The target was a 2Fe-2S iron-sulfur cluster binding domain-containing protein from a Saprospiraceae bacterium.

Target sequence: MEWLTVYIRDKNQIDHAIQIPNEASYSLMELLKASELPILGTCGGMALCASCHIYVHSENILPGMKDAEELLLDSLVNSQTNSRLSCQIPVGDYLDQLIIEIADQ

Starting nanobody, numbered sequentially along the chain: QVQLVESGGGLVQAGGSLRLSCAASGIIVSEKLMAWYRQDPGKQRALVARILPDGGILYDDSVKGRFTISRDNAKNTVHLQMNSLKPEDTAVYYCNAREVFGRDGYWGQGTQVTVSS

This is the structural model for those sequences.
């Protein structure tokens, strides 16, 4: 089983390095939730996953945004050019050594 | 004041080797994300290799197995060992230092690497 390393700054400004399995059936959000870190706010049953908003600080080439992700991010006050929704990013080799920050400030 | 000074560039024949060095002052290299970038004419700088404070290393696919990034904490210096050089490795190489979870960073002035056929 291949393992990927992801570096995370959580919403409490605490830094973590976690190992996630390279399982393409999961999204990044799903593996972050499984890590038991205080990483996510609430999704509240909404179709929009604003609570999975992250900033990407590394040069990994991630799958491109679809229109729905771009539209949601455009509606958020704290969006930046490096913003993504972790629920929209499938797990894959491109995640190894990813550096992200939870956008909950 | 932060200063990054690259050295070790030059002209080399294909198949040869070079060792780039980045001497840092005003920061501690073991506490920063240290990286080497390259710049081709008319293009944006592209990551070649980086090393994290915990020792985590990432290489661009085009250099894996040929280039090695390392850190000498006693000399506050970062190196890029470049082996099996190809003409397409010709570029200006820049040392970069930044916070792991930040956008602020410092750049050296660059060192030219030229690989001839």
């Amino acid at each position: 089983m291949e393992w990927l390393t992801v570096y995370i700054r959580d919403k409490n400004q605490i830094d973590h390095a976690i190992q996630i399995p390279n399982e393409a059936s999961y999204s990044l959000m799903e593996l972050l939730k499984a890590s038991e870190l205080p990483i996510l706010g609430t999704c509240g049953g909404m179709a929009l996953c604003a609570s999975c908003h992250i900033y990407v600080h590394s040069e990994n080439i991630l799958p491109g945004m679809k229109d729905a992700e771009e539209l949601l991010l455009d509606s958020l006050v704290n969006s930046q050019t490096n913003s993504r929704l972790s629920c929209q990013i499938p797990v894959g080799d491109y995640l190894d050594q990813l550096i992200i920050e939870i956008a909950d400030q | 004041q932060v200063q990054l000074v690259e050295s070790g560039g030059g002209l080399v024949q294909a198949g040869g080797s070079l060792r780039l060095s980045c001497a840092a002052s005003g920061i501690i290299v073991s506490e920063k994300l240290m990286a080497w970038y390259r710049q081709d004419p008319g293009k944006q700088r592209a990551l070649v290799a980086r090393i994290l404070p915990d020792g985590g290393i990432l290489y661009d696919d085009s250099v894996k197995g040929r280039f090695t990034i390392s850190r000498d904490n006693a000399k506050n210096t970062v190196h890029l060992q470049m082996n099996s050089l190809k003409p397409e490795d010709t570029a200006v190489y820049y040392c970069n230092a930044r916070e792991v979870f930040g956008r602020d960073g410092y750049w050296g002035q660059g060192t030219q690497v030229t690989v001839s056929s």

All structures and outcomes here were computed, and none was confirmed by experiment.

Relative to the starting nanobody, which served as the first reference, L52Y+L58R gave a poorer predicted binder. The mutations replaced two CDR2 leucines with a bulky aromatic residue and a long, positively charged one. Neither the reference nor the mutant could be placed on the target with confidence, so no contact explained the difference.

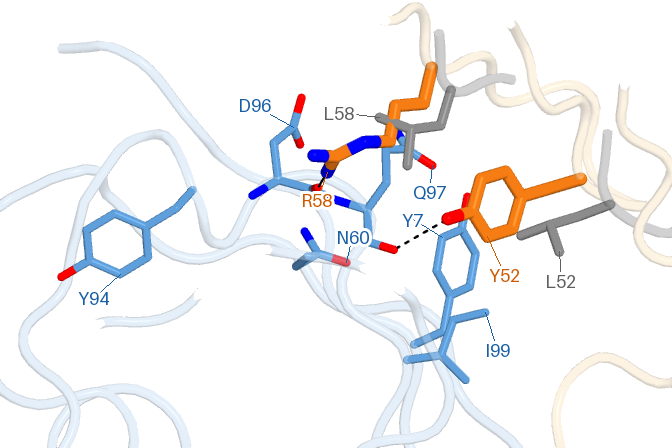
Close-up of L52Y+L58R with target residues including Y7, Q97 and I99, showing old side chains in gray, new ones in orange and the target's residues in blue. These views use one predicted model apiece and draw its polar contacts as dashes; the text goes by what most predictions agree on, which may be fewer bonds.

When the binder took on R98Q, the predicted result was a loss of binding. Glutamine kept a polar side chain at this CDR3 position but gave up arginine's charge and some of its reach. The binding mode remained uncertain, and the reference kept R98.

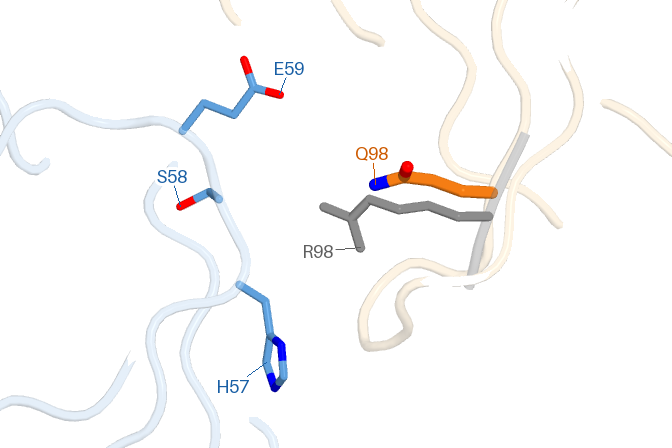
Close-up of R98Q with target residues H57, S58 and E59.

Modelled binding after L58Q+R98K was worse than that of the reference. This mutant made CDR2 position 58 polar and preserved the positive charge at CDR3 position 98. With two changes and no dependable placement, the loss could not be assigned to either.

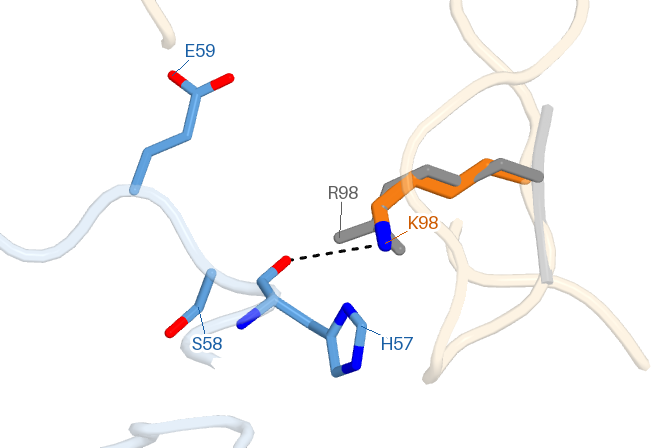
Close-up of R98K with target residues H57, S58 and E59.

Introducing G56R+F101L led to looser predicted binding. A CDR2 glycine acquired a large charged side chain, while CDR3 lost an aromatic ring. Either could have mattered, but the model offered no reliable contacts to distinguish them.

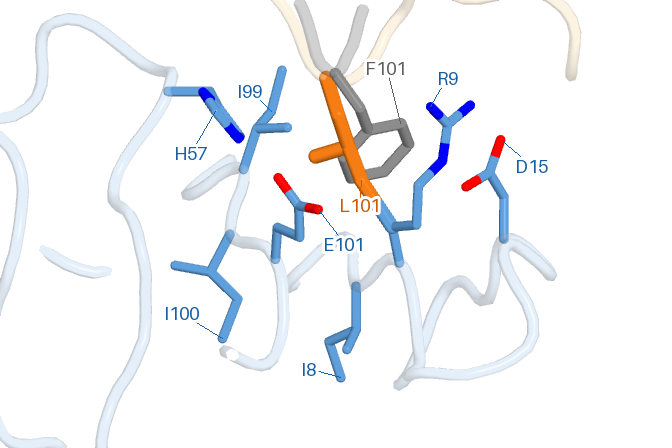
Close-up of F101L with target residues including I8, R9, D15 and I99.

With F101I, the target was predicted to be held more weakly. Isoleucine is hydrophobic like phenylalanine, but smaller and branched close to the backbone. Although the complex was still poorly defined, this single mutation suggested that hydrophobicity alone was not enough at binder position 101.

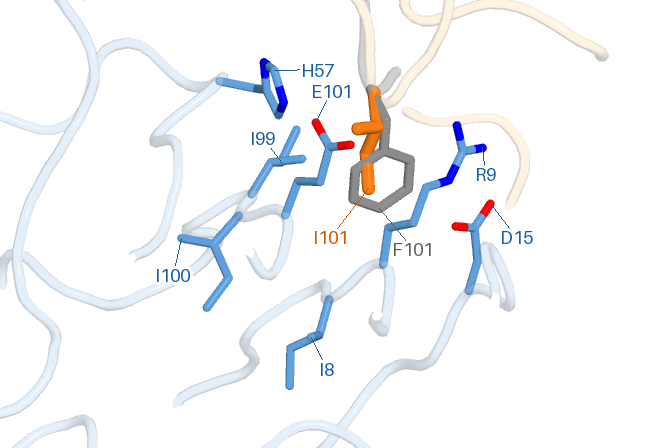
Close-up of F101I with target residues including I8, R9, D15 and I99.

The L33V mutant showed a loss of predicted affinity. It shortened a hydrophobic side chain in CDR1, and there was no trustworthy interface from which to read a cause. L33 stayed.

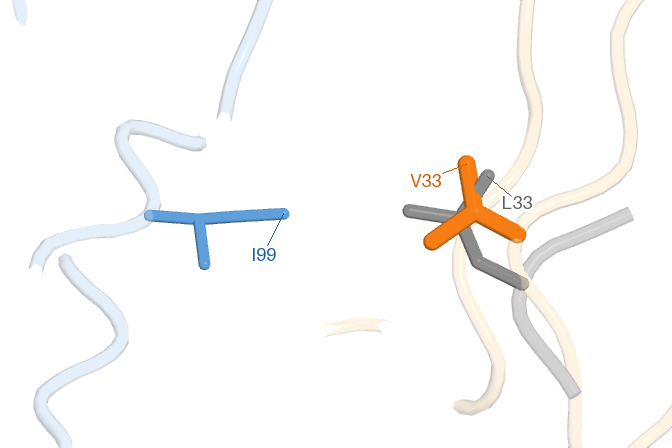
Close-up of L33V with target residue I99.

Compared with the reference, L52P made the nanobody a poorer binder in the model. Proline restricts the backbone and removes its amide hydrogen, which may have disturbed CDR2, though the uncertain placement left this untested. The starting sequence remained the reference.

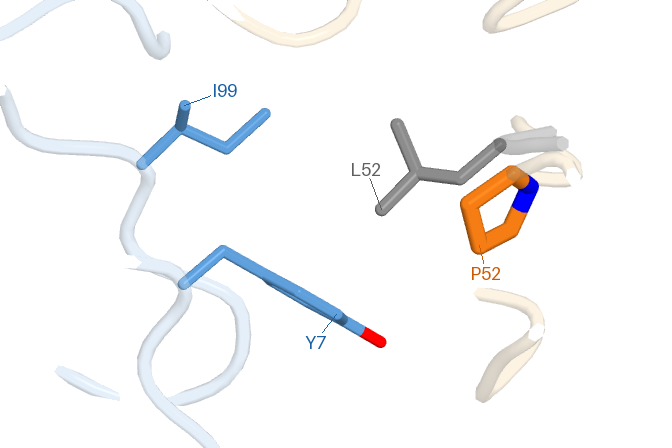
Close-up of L52P with target residues Y7 and I99.

Once the binder took on L52T+L58K, the result was a large improvement in predicted binding. The nanobody now had a well-defined position on the target. In its CDR2, T52 packed against Y7, on a target strand, and formed a hydrogen bond with it. The binder's K58 lay against the target loop residues E59 and Q97 and made a salt bridge with E59.

Both substitutions suited their surroundings. Threonine offers a small packing surface together with a hydroxyl, a good match for a tyrosine, and lysine can lay its carbon chain along neighbors while its charged tip meets a carboxylate. Leucine could have supplied neither polar interaction. The mutations shared the credit, and both entered the new reference.

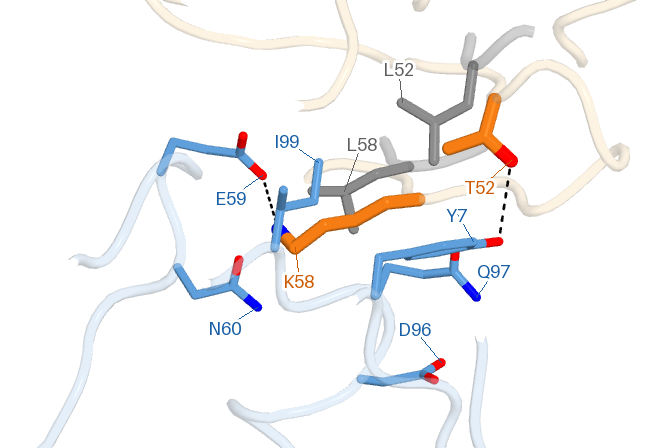
Close-up of L52T+L58K with target residues including Y7, E59 and Q97.

Predicted binding after T52I+K58L was far worse than that of the reference. The binder's I52 still touched target Y7, and L58 still touched target Q97, but the hydrogen bond from position 52 and the salt bridge from position 58 were gone. The binder's R50 also lost its own salt bridge with E59. New hydrogen bonds, from binder Y37 to target E59 and from binder R103 to target T81, evidently did not compensate. Packing alone seemed insufficient for this pair of CDR2 positions, so T52 and K58 were retained.

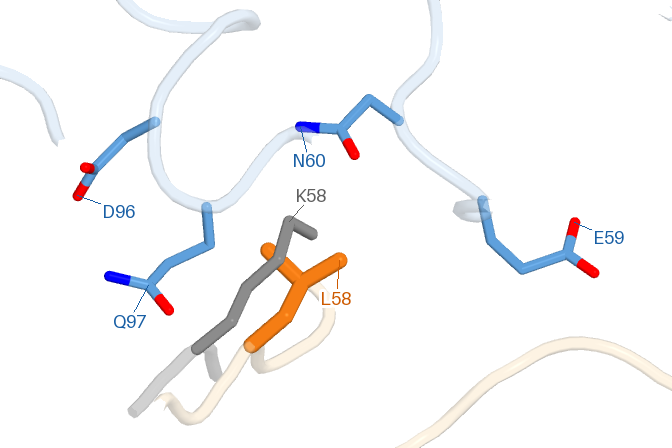
Close-up of K58L with target residues E59, N60, D96 and Q97.

Introducing G56Y produced much looser modelled binding. In the reference, this CDR2 glycine only grazed the target's Y7 and Q97, and with tyrosine in its place the nanobody no longer docked convincingly. Sparse contact did not necessarily mean that there was room to fill. The ring may have crowded the interface, or the loop may have needed a backbone shape that glycine adopts most easily.

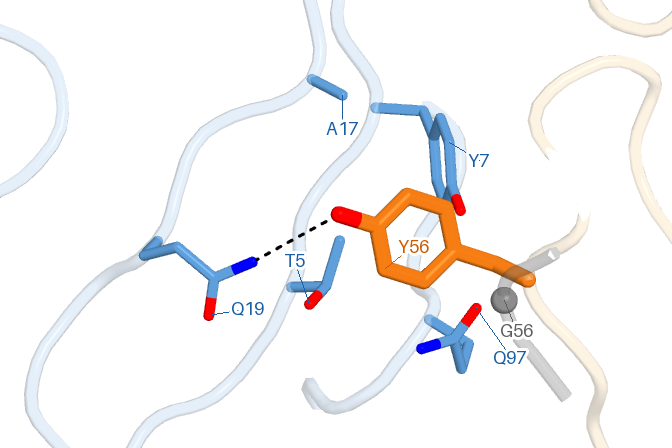
Close-up of G56Y with target residues including Y7, A17 and Q97.

When F101I was made in the current reference, the target was predicted to be held far more weakly. This time the reference showed what was at stake. The binder's F101 rested against Y7, I8, R9, D15, I99 and I100, a patch formed by the target's strands. The isoleucine mutant had no reliable binding mode. A broad, flat ring probably covered this patch in a way that a short branched chain could not, consistent with the earlier loss from the same mutation.

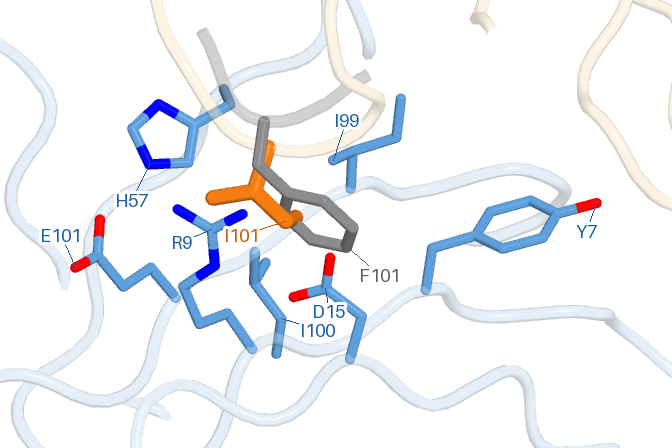
Close-up of F101I with target residues including Y7, R9, D15, I99 and I100.

The G102N mutant showed a gain in predicted affinity. The CDR3 glycine had made no consistent contact with the target, and asparagine merely brushed H57 in a target loop. However, the neighboring binder residue R103 now packed against H57 as well. The benefit may therefore have been partly indirect, with the less flexible asparagine settling CDR3 against the histidine. N102 was carried forward.

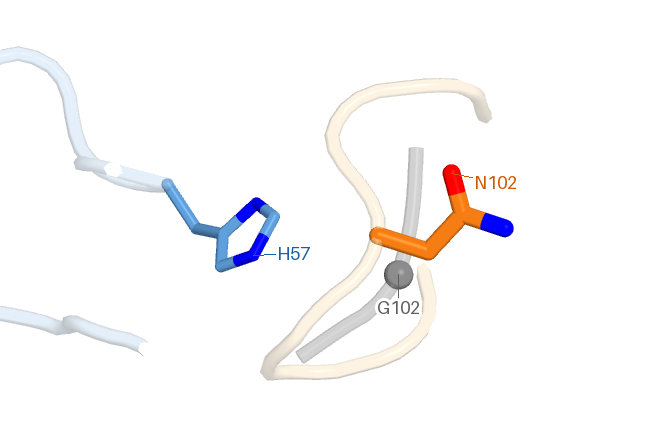
Close-up of G102N with target residue H57.

Relative to that updated reference, V100M+F101Y gave a better predicted binder. In CDR3, V100 had packed against the target's I99, whereas the longer, flexible M100 reached both I99 and Y7. The binder's Y101 kept the ring's packing with target Y7, I8, R9, D15, H57, I99 and I100. It also formed a hydrogen bond to the backbone of I8, while the bond from the F101 backbone to H57 was no longer seen.

Methionine thus extended the hydrophobic contact, and tyrosine added a polar group without sacrificing the ring. Either or both could have driven the gain, and the pair became part of the reference.

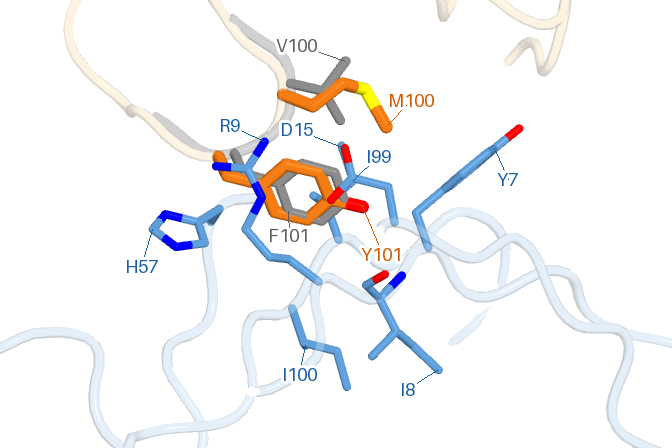
Close-up of V100M+F101Y with target residues including Y7, I8, H57 and I99.

When the binder took on T52I+Y101K, the predicted result was a large loss of binding. The mutations removed the CDR2 hydroxyl that bonded to target Y7 and the CDR3 ring that covered the strand patch, and the model could no longer settle on a placement. Lysine might have seemed a partner for the target's D15, but the patch also contained positively charged R9 and several isoleucines. With both sites altered together, their separate costs remained unknown, and the reference was unchanged.

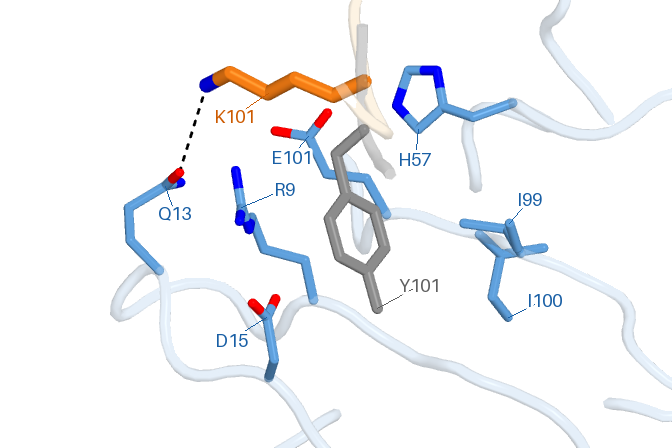
Close-up of Y101K with target residues including R9, D15, I99 and I100.

Computed binding after I57F+K58R was about on par with that of the reference. At CDR2 position 57, phenylalanine only skimmed the target's Q97, as isoleucine had. The binder's R58 preserved the salt bridge with target E59 and the packing with Q97, and it also touched N60 and hydrogen bonded to the backbone of D96. Binder R50 gained a hydrogen bond to target N60.

These extra contacts brought no clear net benefit, and neither mutation was kept. Arginine nonetheless appeared workable at position 58, which hinted that the earlier loss with L52Y+L58R owed more to the tyrosine or to the different background.

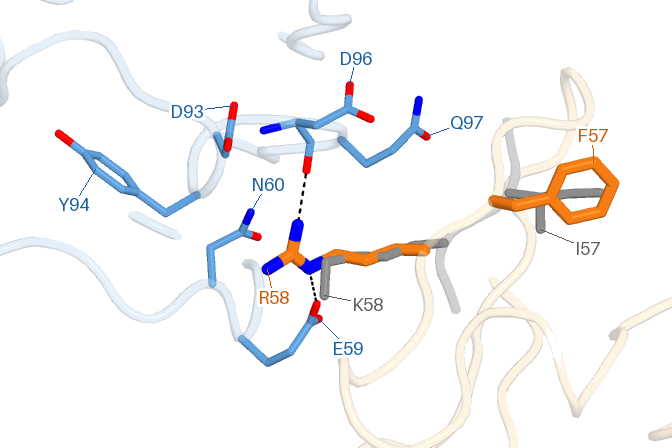
Close-up of I57F+K58R with target residues including E59, N60, D96 and Q97.

Introducing D54L+G56D gave much looser predicted binding. In the reference, the CDR2 residue D54 packed against target Y7 and hydrogen bonded to it, but L54 made no lasting contact. The new D56 took over both interactions with Y7, and the backbone of binder I57 gained a hydrogen bond to target Q97. Meanwhile, the binder's T52 lost its hydrogen bond to Y7. Moving the aspartate along the loop apparently failed to reproduce the original arrangement around the tyrosine, although losing the glycine could also have contributed. Both mutations were discarded.

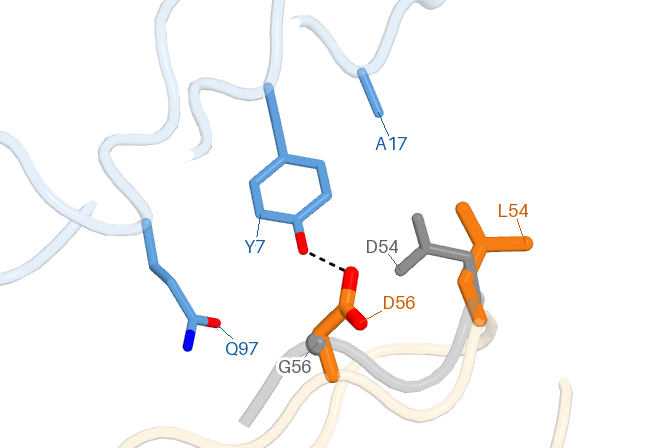
Close-up of D54L+G56D with target residues Y7, A17 and Q97.

The best design overall carried L52T+L58K+V100M+F101Y+G102N. It had a confidently modelled interface and was predicted to bind far better than the starting nanobody.

Final sequence: QVQLVESGGGLVQAGGSLRLSCAASGIIVSEKLMAWYRQDPGKQRALVARITPDGGIKYDDSVKGRFTISRDNAKNTVHLQMNSLKPEDTAVYYCNAREMYNRDGYWGQGTQVTVSS

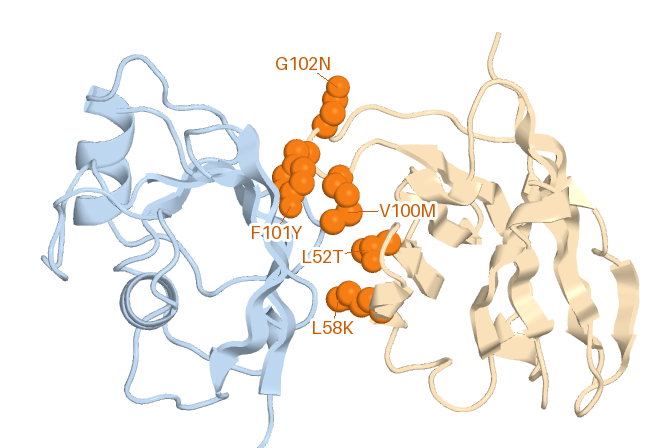
The whole final complex, with the target in pale blue, the binder in pale orange and the side chains that differ from the start as orange spheres.

Taken together, the predictions favored an aromatic ring at binder position 101, spread across the target's strand patch around I8, R9, D15, I99 and I100. Tyrosine served in the best design, alongside a methionine at position 100 that reached target Y7 and I99. Y7 was also the focus of CDR2, where the small polar side chains of T52 and D54 supplied both packing and hydrogen bonds.

At the target's E59, the predictions favored positive charge, provided by binder R50 and by lysine, or apparently arginine, at position 58. The framework residue L47 packed against the same glutamate, and R50 also bonded to the backbone of target Q97. Near the target's H57, the preferred binder had R98, which hydrogen bonded to that residue's backbone, and asparagine in place of glycine at position 102.

The changes to avoid, according to the predictions, were removing the ring at binder position 101, giving up R98, and making the polar CDR2 positions 52, 54 and 58 hydrophobic, although that last lesson rested on paired mutations. Position 56 was best left as glycine, since every mutant that put a side chain there was predicted to bind more weakly.